# Designing a nanobody against a Tat pathway signal sequence domain protein

Target, possibly a single domain of the protein: MRKSRLALSGAAAAGAIAISGLAAAPMASASAAASVTGSYAYYNSSTNVLTSRDTRVDGVSSVAQLRYVSNGTTYIATLTNSQGSGEQAQAQSSGLRGSVYVRACLNNRSAGTGVYGCSGWVATAA

Starting nanobody, numbered sequentially like the target: QVQLQESGGGLVQAGGSLRLSCAVSGISSIPDYVYWYRQAPGKQRELVAIISSSGDTDYADSAKGRFTISRDNTKNTVYLQMDNLKPEDTAVYYCNALLRGNDYWGQGTQVTVSS

This is the structural model for those sequences.
Amino acid sequence: MRKSRLALSGAAAAGAIAISGLAAAPMASASAAASVTGSYAYYNSSTNVLTSRDTRVDGVSSVAQLRYVSNGTTYIATLTNSQGSGEQAQAQSSGLRGSVYVRACLNNRSAGTGVYGCSGWVATAA
Amino acid sequence: QVQLQESGGGLVQAGGSLRLSCAVSGISSIPDYVYWYRQAPGKQRELVAIISSSGDTDYADSAKGRFTISRDNTKNTVYLQMDNLKPEDTAVYYCNALLRGNDYWGQGTQVTVSS
């Protein structure tokens, strides 16, 4: 009895995820960068490559996040750079449409922080 | 095309100083970040220093207190001032520039510190 109520309150995830998505008209292609101390994120809208680059010598991982809409649903893709100080990681997205946003975050993996310290979202295009 | 050229390496006695230069061409401003790395024979490349376009700096522990990274916006050049050099600083030094998600590498300059 108790567990079924808690599992049903987990259905808030369905409500919180269901943002009214739209197949927006193609936006002008524009690459964008975001940063915080220790983390640089860049989305190249021509190649669809997301980059996370470490910009401090402190053992904290850089993180790049990409926010986009696909089939009416908003997604956040996370790229965590595990390559070390001064290194970078890259990932290529599939063909995105509409509004795309990038931000830079941190993750102190040795301390188990998860993703934190994010910049604001910077608009780019697919 | 963006190009990086290191200079200023050479042979120096322990306790001496060198100033390395990284001249950036093909753009009118300092890239988003410029890094100095070094690689000694048989070792992995290691980060030495970082400078941002706004002038913020960071250093590896091995460089703190002895090395200073700086930039000259009028020459589009980044410097690494190396003081109190030690034999363990012997390496090929590379600059690396991050510009709009792309990174560019110089060819390297040899620094040799004799005891």

All structures and outcomes described here come from computational prediction, not from experiment.

## Variant 1

Relative to the starting design, a binder with Y to F at position 33 and R to S at position 100 is predicted to bind about equally well. In CDR1, F33 still packs against the target's Y40 and T55, suggesting that the hydroxyl is dispensable. In CDR3, S100 keeps the packing and backbone hydrogen bond with the target's Y42. The starting sequence remains the working design.

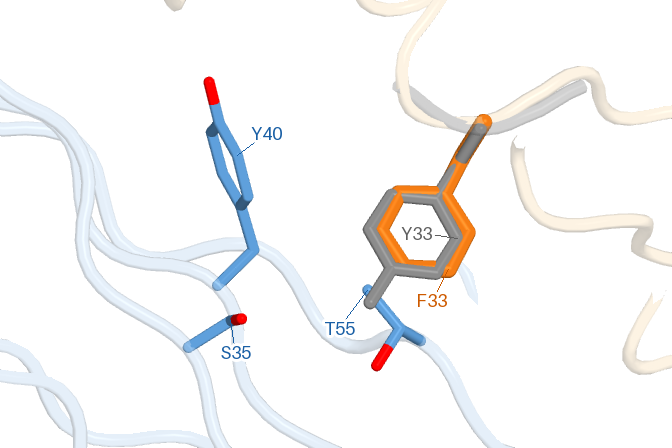
Y to F at position 33 near target S35, Y40 and T55, with the old side chain in gray, the new in orange and target residues in blue. Dashes in these pictures mark polar contacts in a single prediction; the text goes by what most predictions agree on, which may be fewer bonds.

## Variant 2

With D to T at position 32 and D to S at position 103, the binder appears to bind more tightly in the model. T32 packs on the target's Y40 without the aspartate's hydrogen bond, while the backbone of binder R100 gains one to Y40. Position 103 only grazes the target's R53 and Q88 either way. These contacts do not clearly explain the gain, but both substitutions enter the working design.

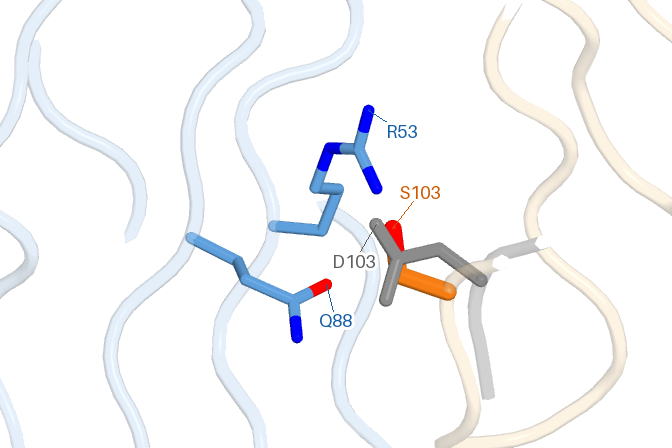
D to S at position 103, with target R53 and Q88.

## Variant 3

Carrying I to M at position 50 and L to M at position 98, the binder is expected to attach far less firmly. No reliable bound structure emerges. In the working design, I50 in CDR2 rests against target T55, R56 and V57, and L98 against target Y40 and R53. Flexible methionine may fit less well than a branched side chain at either site. Neither is kept.

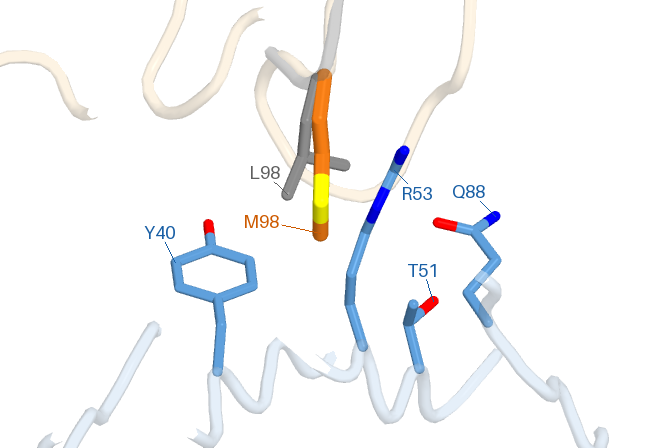
L to M at position 98, with target Y40, T51, R53 and Q88.

## Variant 4

After N to D at position 96, predicted affinity is roughly unchanged. This CDR3 residue's hydrogen bond to the target's R53 becomes a salt bridge. The cost of stripping water from a charged group may offset the added attraction. The working design keeps N96.

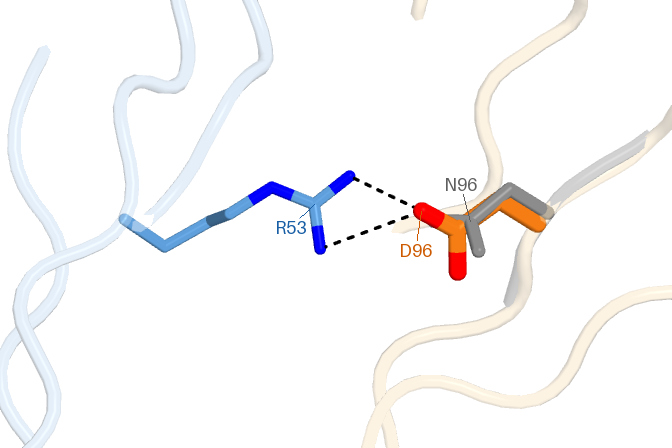
N to D at position 96, with target R53.

## Variant 5

Relative to the working design, N to R at position 96 with R to T at position 100 is predicted to bind far worse. The model finds no dependable placement. A long, positive arginine replacing the partner of target R53 could crowd and repel it, although T100, next to target Y40 and Y42, may contribute. Both are dropped.

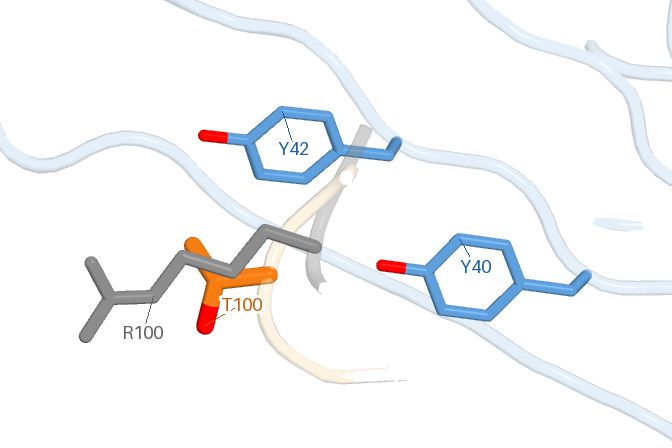
R to T at position 100, with target Y40 and Y42.

## Variant 6

With T to D at position 32 and Y to F at position 35, modelled binding is tighter. D32 regains its hydrogen bond to target Y40, and the backbone of binder G101 bonds to Y40 too. F35 still packs on target R53 and G86 but gives up hydrogen bonds to R53 and the target's D54 backbone, while binder I50 loses touch with target V57. The ring at 35 seems to suffice, though neither substitution can be credited alone. Both are carried forward.

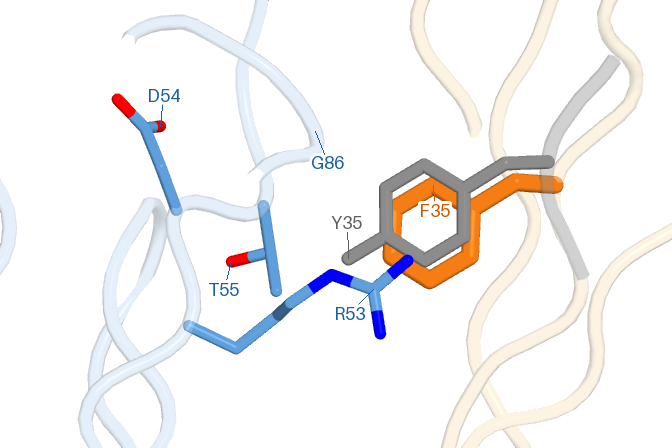
Y to F at position 35, with target R53, D54, T55 and G86.

## Variant 7

Carrying D to E at position 32, the binder is expected to attach more firmly. E32 retains the packing and hydrogen bond with target Y40, and the backbone of binder R100 gains a bond to target Y42. The extra methylene may let the carboxylate reach Y40 while CDR3 settles more comfortably. E32 joins the working design.

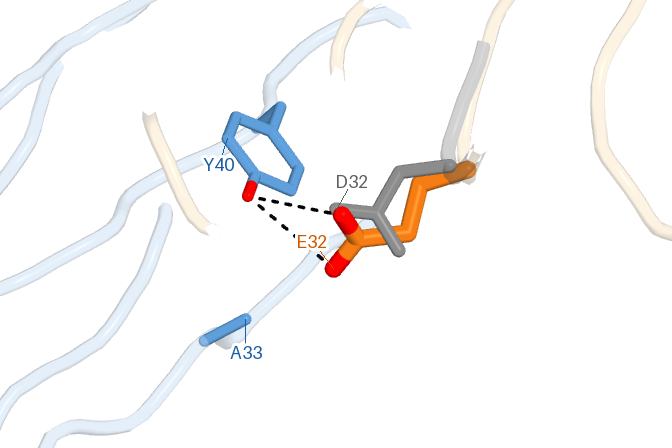
D to E at position 32, with target A33 and Y40.

## Variant 8

After I to Y at position 50 and D to E at position 58, the binder shows a large predicted loss in affinity. It has no well-defined bound position. I50 had packed on target T55 and R56, while binder D58 packed on target R56 and V57, forming a salt bridge with R56 and a hydrogen bond to the V57 backbone. Either larger side chain could crowd this loop, and neither is retained.

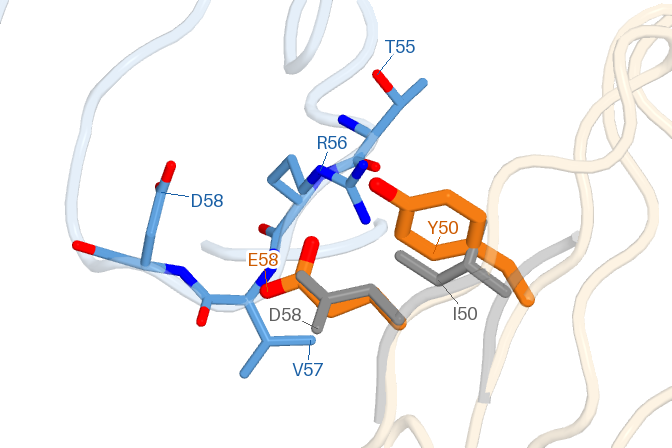
D to E at position 58 and I to Y at position 50, overlaid on the earlier design's pose, with target T55, R56, V57 and D58.

## Variant 9

Relative to the working design, G to D at position 101 is predicted to bind much the same. D101 packs on target Y42 and N44 and hydrogen bonds to N44, and binder L47 and I50 reach target V57. However, binder residues 32 and 101 lose their bonds to target Y40, and the R100 backbone switches from Y42 to Y40. Gains and losses seem to cancel, and G101 stays.

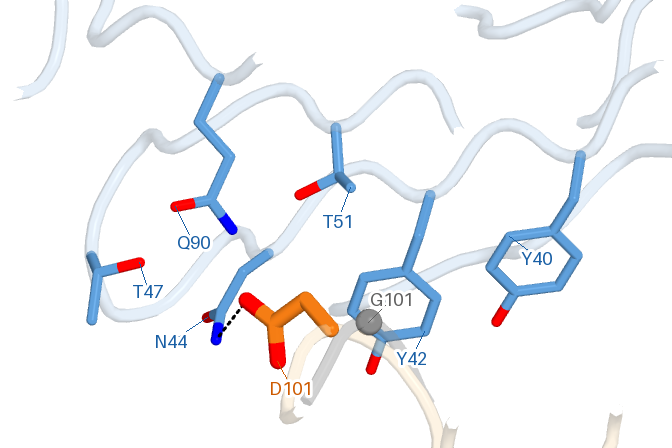
G to D at position 101, with target residues including Y40, Y42 and N44.

## Variant 10

With Y to G at position 59 and R to V at position 100, modelled binding is weaker. V100 keeps the backbone bond to target Y42 but no longer packs against it. Position 59 hardly meets target V57 in either form, though glycine could loosen CDR2. Either effect might be responsible, and both substitutions are set aside.

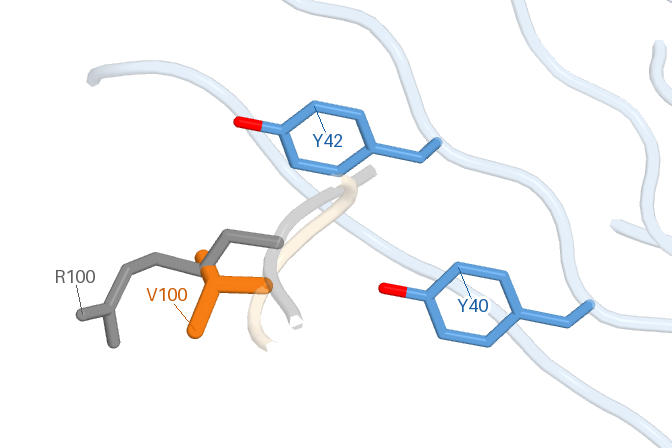
R to V at position 100, with target Y40 and Y42.

## Variant 11

Carrying L to E at position 98 and G to V at position 101, the binder is expected to attach less firmly. E98 adds a salt bridge to target R53 and a hydrogen bond to target Y42, and V101 packs on target S31, A32 and Y42. Yet binder residues 32 and 101 lose their bonds to target Y40, and R100 leaves Y42 for a backbone bond to Y40. The new contacts apparently fail to repay this rearrangement, so the working design stands.

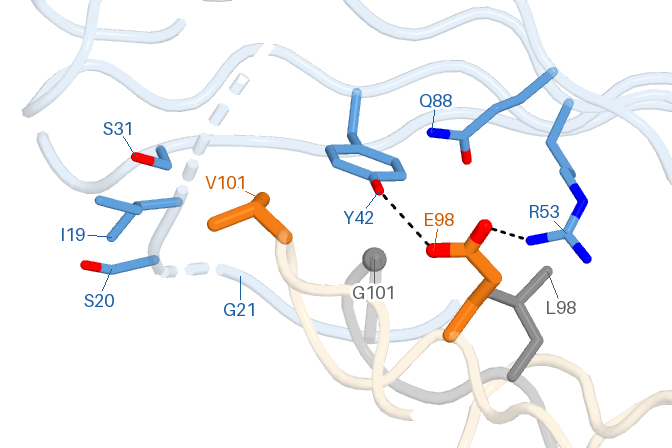
G to V at position 101 and L to E at position 98, with target residues including S31, Y42 and R53.

## Variant 12

After Y to S at position 33, predicted affinity falls sharply. The tyrosine lay against target Y40 and T55, whereas serine merely brushes T55. Since phenylalanine was tolerated in variant 1, the ring is probably what matters. Y33 is retained.

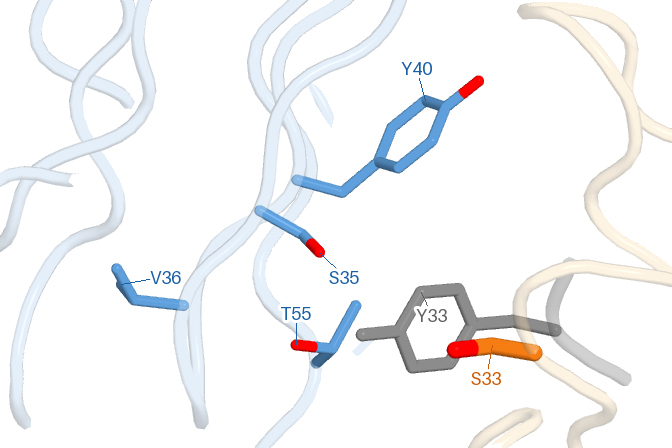
Y to S at position 33, with target S35, V36, Y40 and T55.

## Variant 13

Relative to the working design, E to F at position 32 with D to Q at position 58 is predicted to bind far worse. F32 makes no lasting contact, abandoning target Y40, and the binder's R100 backbone shifts from target Y42 to Y40. Neutral Q58 still touches target R56 and bonds to the V57 backbone, but loses the salt bridge and the packing on V57. Either missing carboxylate could matter, and neither substitution is adopted.

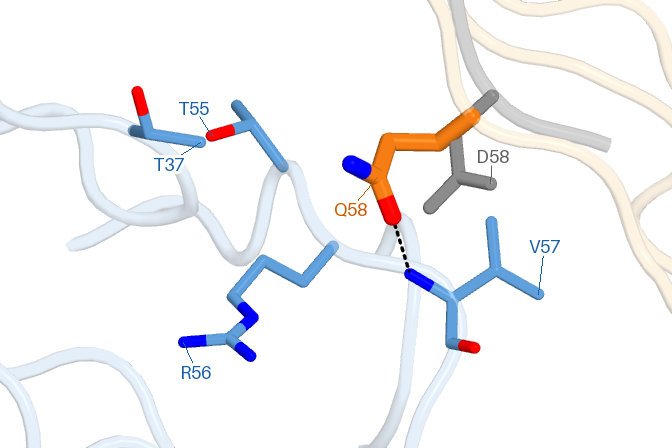
D to Q at position 58, with target T37, T55, R56 and V57.

## Variant 14

With F to W at position 35 and L to Y at position 98, modelled binding is much weaker. No trustworthy complex forms. F35 and L98 both pack against target R53, so larger rings may overfill the space around it. The working design is unchanged.

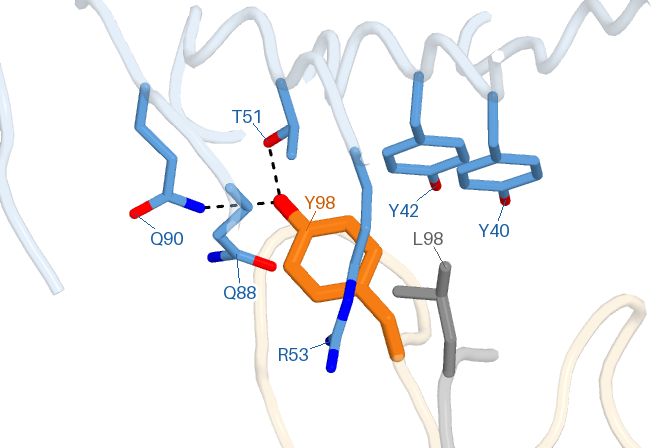
L to Y at position 98, with target residues including Y40, Y42 and R53.

## Variant 15

Carrying Y to T at position 33 and T to Y at position 57, the binder is expected to attach far less firmly. Its placement is uncertain. Binder T57 had only skimmed target R56, while Y33 covered target Y40 and T55. Losing that ring could suffice, as in variant 12, though added bulk at 57 may also hurt. Both are discarded.

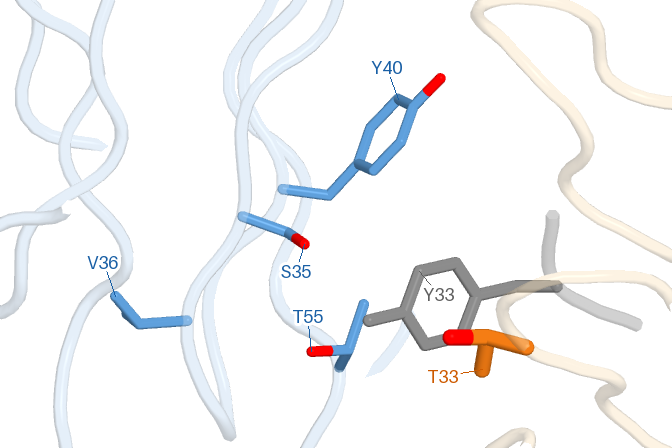
Y to T at position 33, with target S35, V36, Y40 and T55.

## Variant 16

After Y to V at position 33 and I to A at position 50, predicted affinity drops steeply. The model cannot position the binder reliably. Both original residues pack on target T55, and shrinking them plausibly leaves a gap extending toward target Y40 and R56. Neither is carried forward.

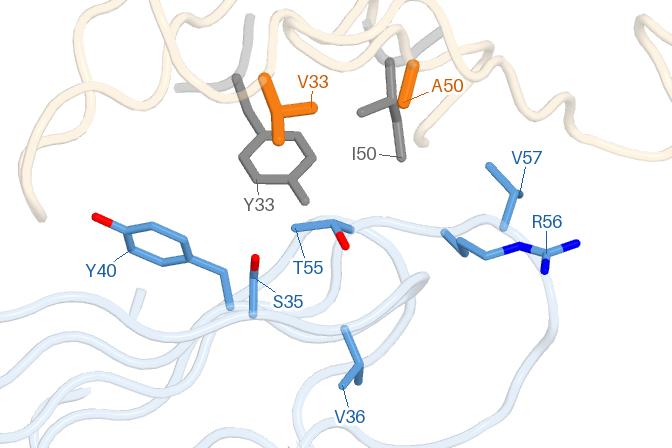
Y to V at position 33 and I to A at position 50, with target residues including Y40, T55 and R56.

## Variant 17

Relative to the working design, D to I at position 58 is predicted to bind far worse. I58 packs on target V57 but can form neither the salt bridge to target R56 nor the side-chain hydrogen bond to the V57 backbone. Binder I50 also loses contact with R56. This single substitution suggests that hydrophobic packing cannot replace the aspartate's polar interactions, and D58 stays.

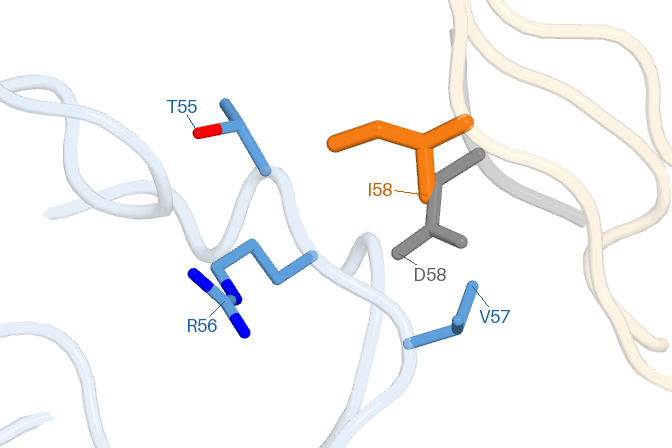
D to I at position 58, with target T55, R56 and V57.

## Variant 18

With Y to W at position 59, modelled binding is about as tight as before. Both rings scarcely reach target V57, so the added bulk seems to contribute little. Y59 remains.

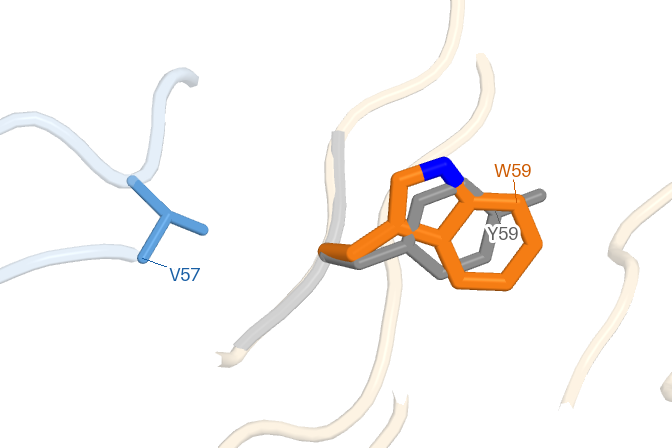
Y to W at position 59, with target V57.

## The resulting design

The best design is variant 7, which combines D to E at position 32, Y to F at position 35 and D to S at position 103. It is predicted to bind far better than the starting nanobody, through a confidently modelled interface.

Final sequence: QVQLQESGGGLVQAGGSLRLSCAVSGISSIPEYVFWYRQAPGKQRELVAIISSSGDTDYADSAKGRFTISRDNTKNTVYLQMDNLKPEDTAVYYCNALLRGNSYWGQGTQVTVSS

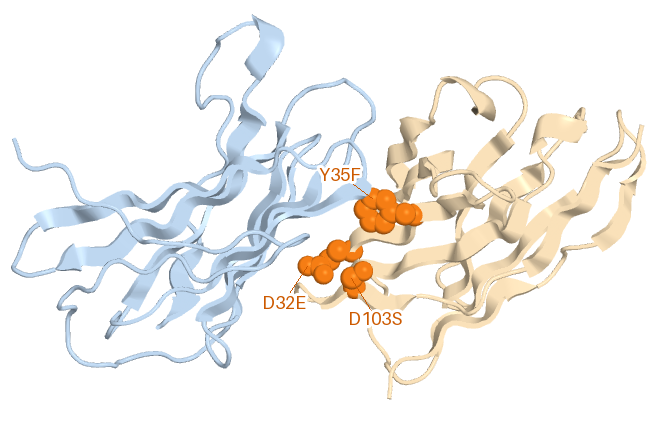
The final complex, with the target in pale blue, the binder in pale orange and side chains that differ from the start as orange spheres.

## What this target wants from a binder

At the target's Y40 and T55, the predictions favor an aromatic ring at binder position 33, alongside glutamate in preference to aspartate at 32. On the target's T55 to V57 loop, they favor aspartate at 58, paired with R56, and the packing of I50, although position 50 was never varied alone.

Around the target's R53, they favor F35 and L98 for packing and asparagine or aspartate at 96. Binder residues 100 and 101 hold target Y42 and Y40 through their backbones, and S103 sits at the margin. The framework contributes too, though it was never varied: binder Y37 bonds to target R53 and G86, R45 pairs with target E87, and L47 packs on target S85.

The predictions argue against small side chains at 33 and loss of the carboxylate at 58. Less certainly, because the substitutions came in pairs, they disfavor arginine at 96 and larger rings at 35, 50 or 98. New salt bridges or hydrogen bonds bring no predicted gain in variants 4, 9 and 11, so an added contact should be weighed against whatever it displaces.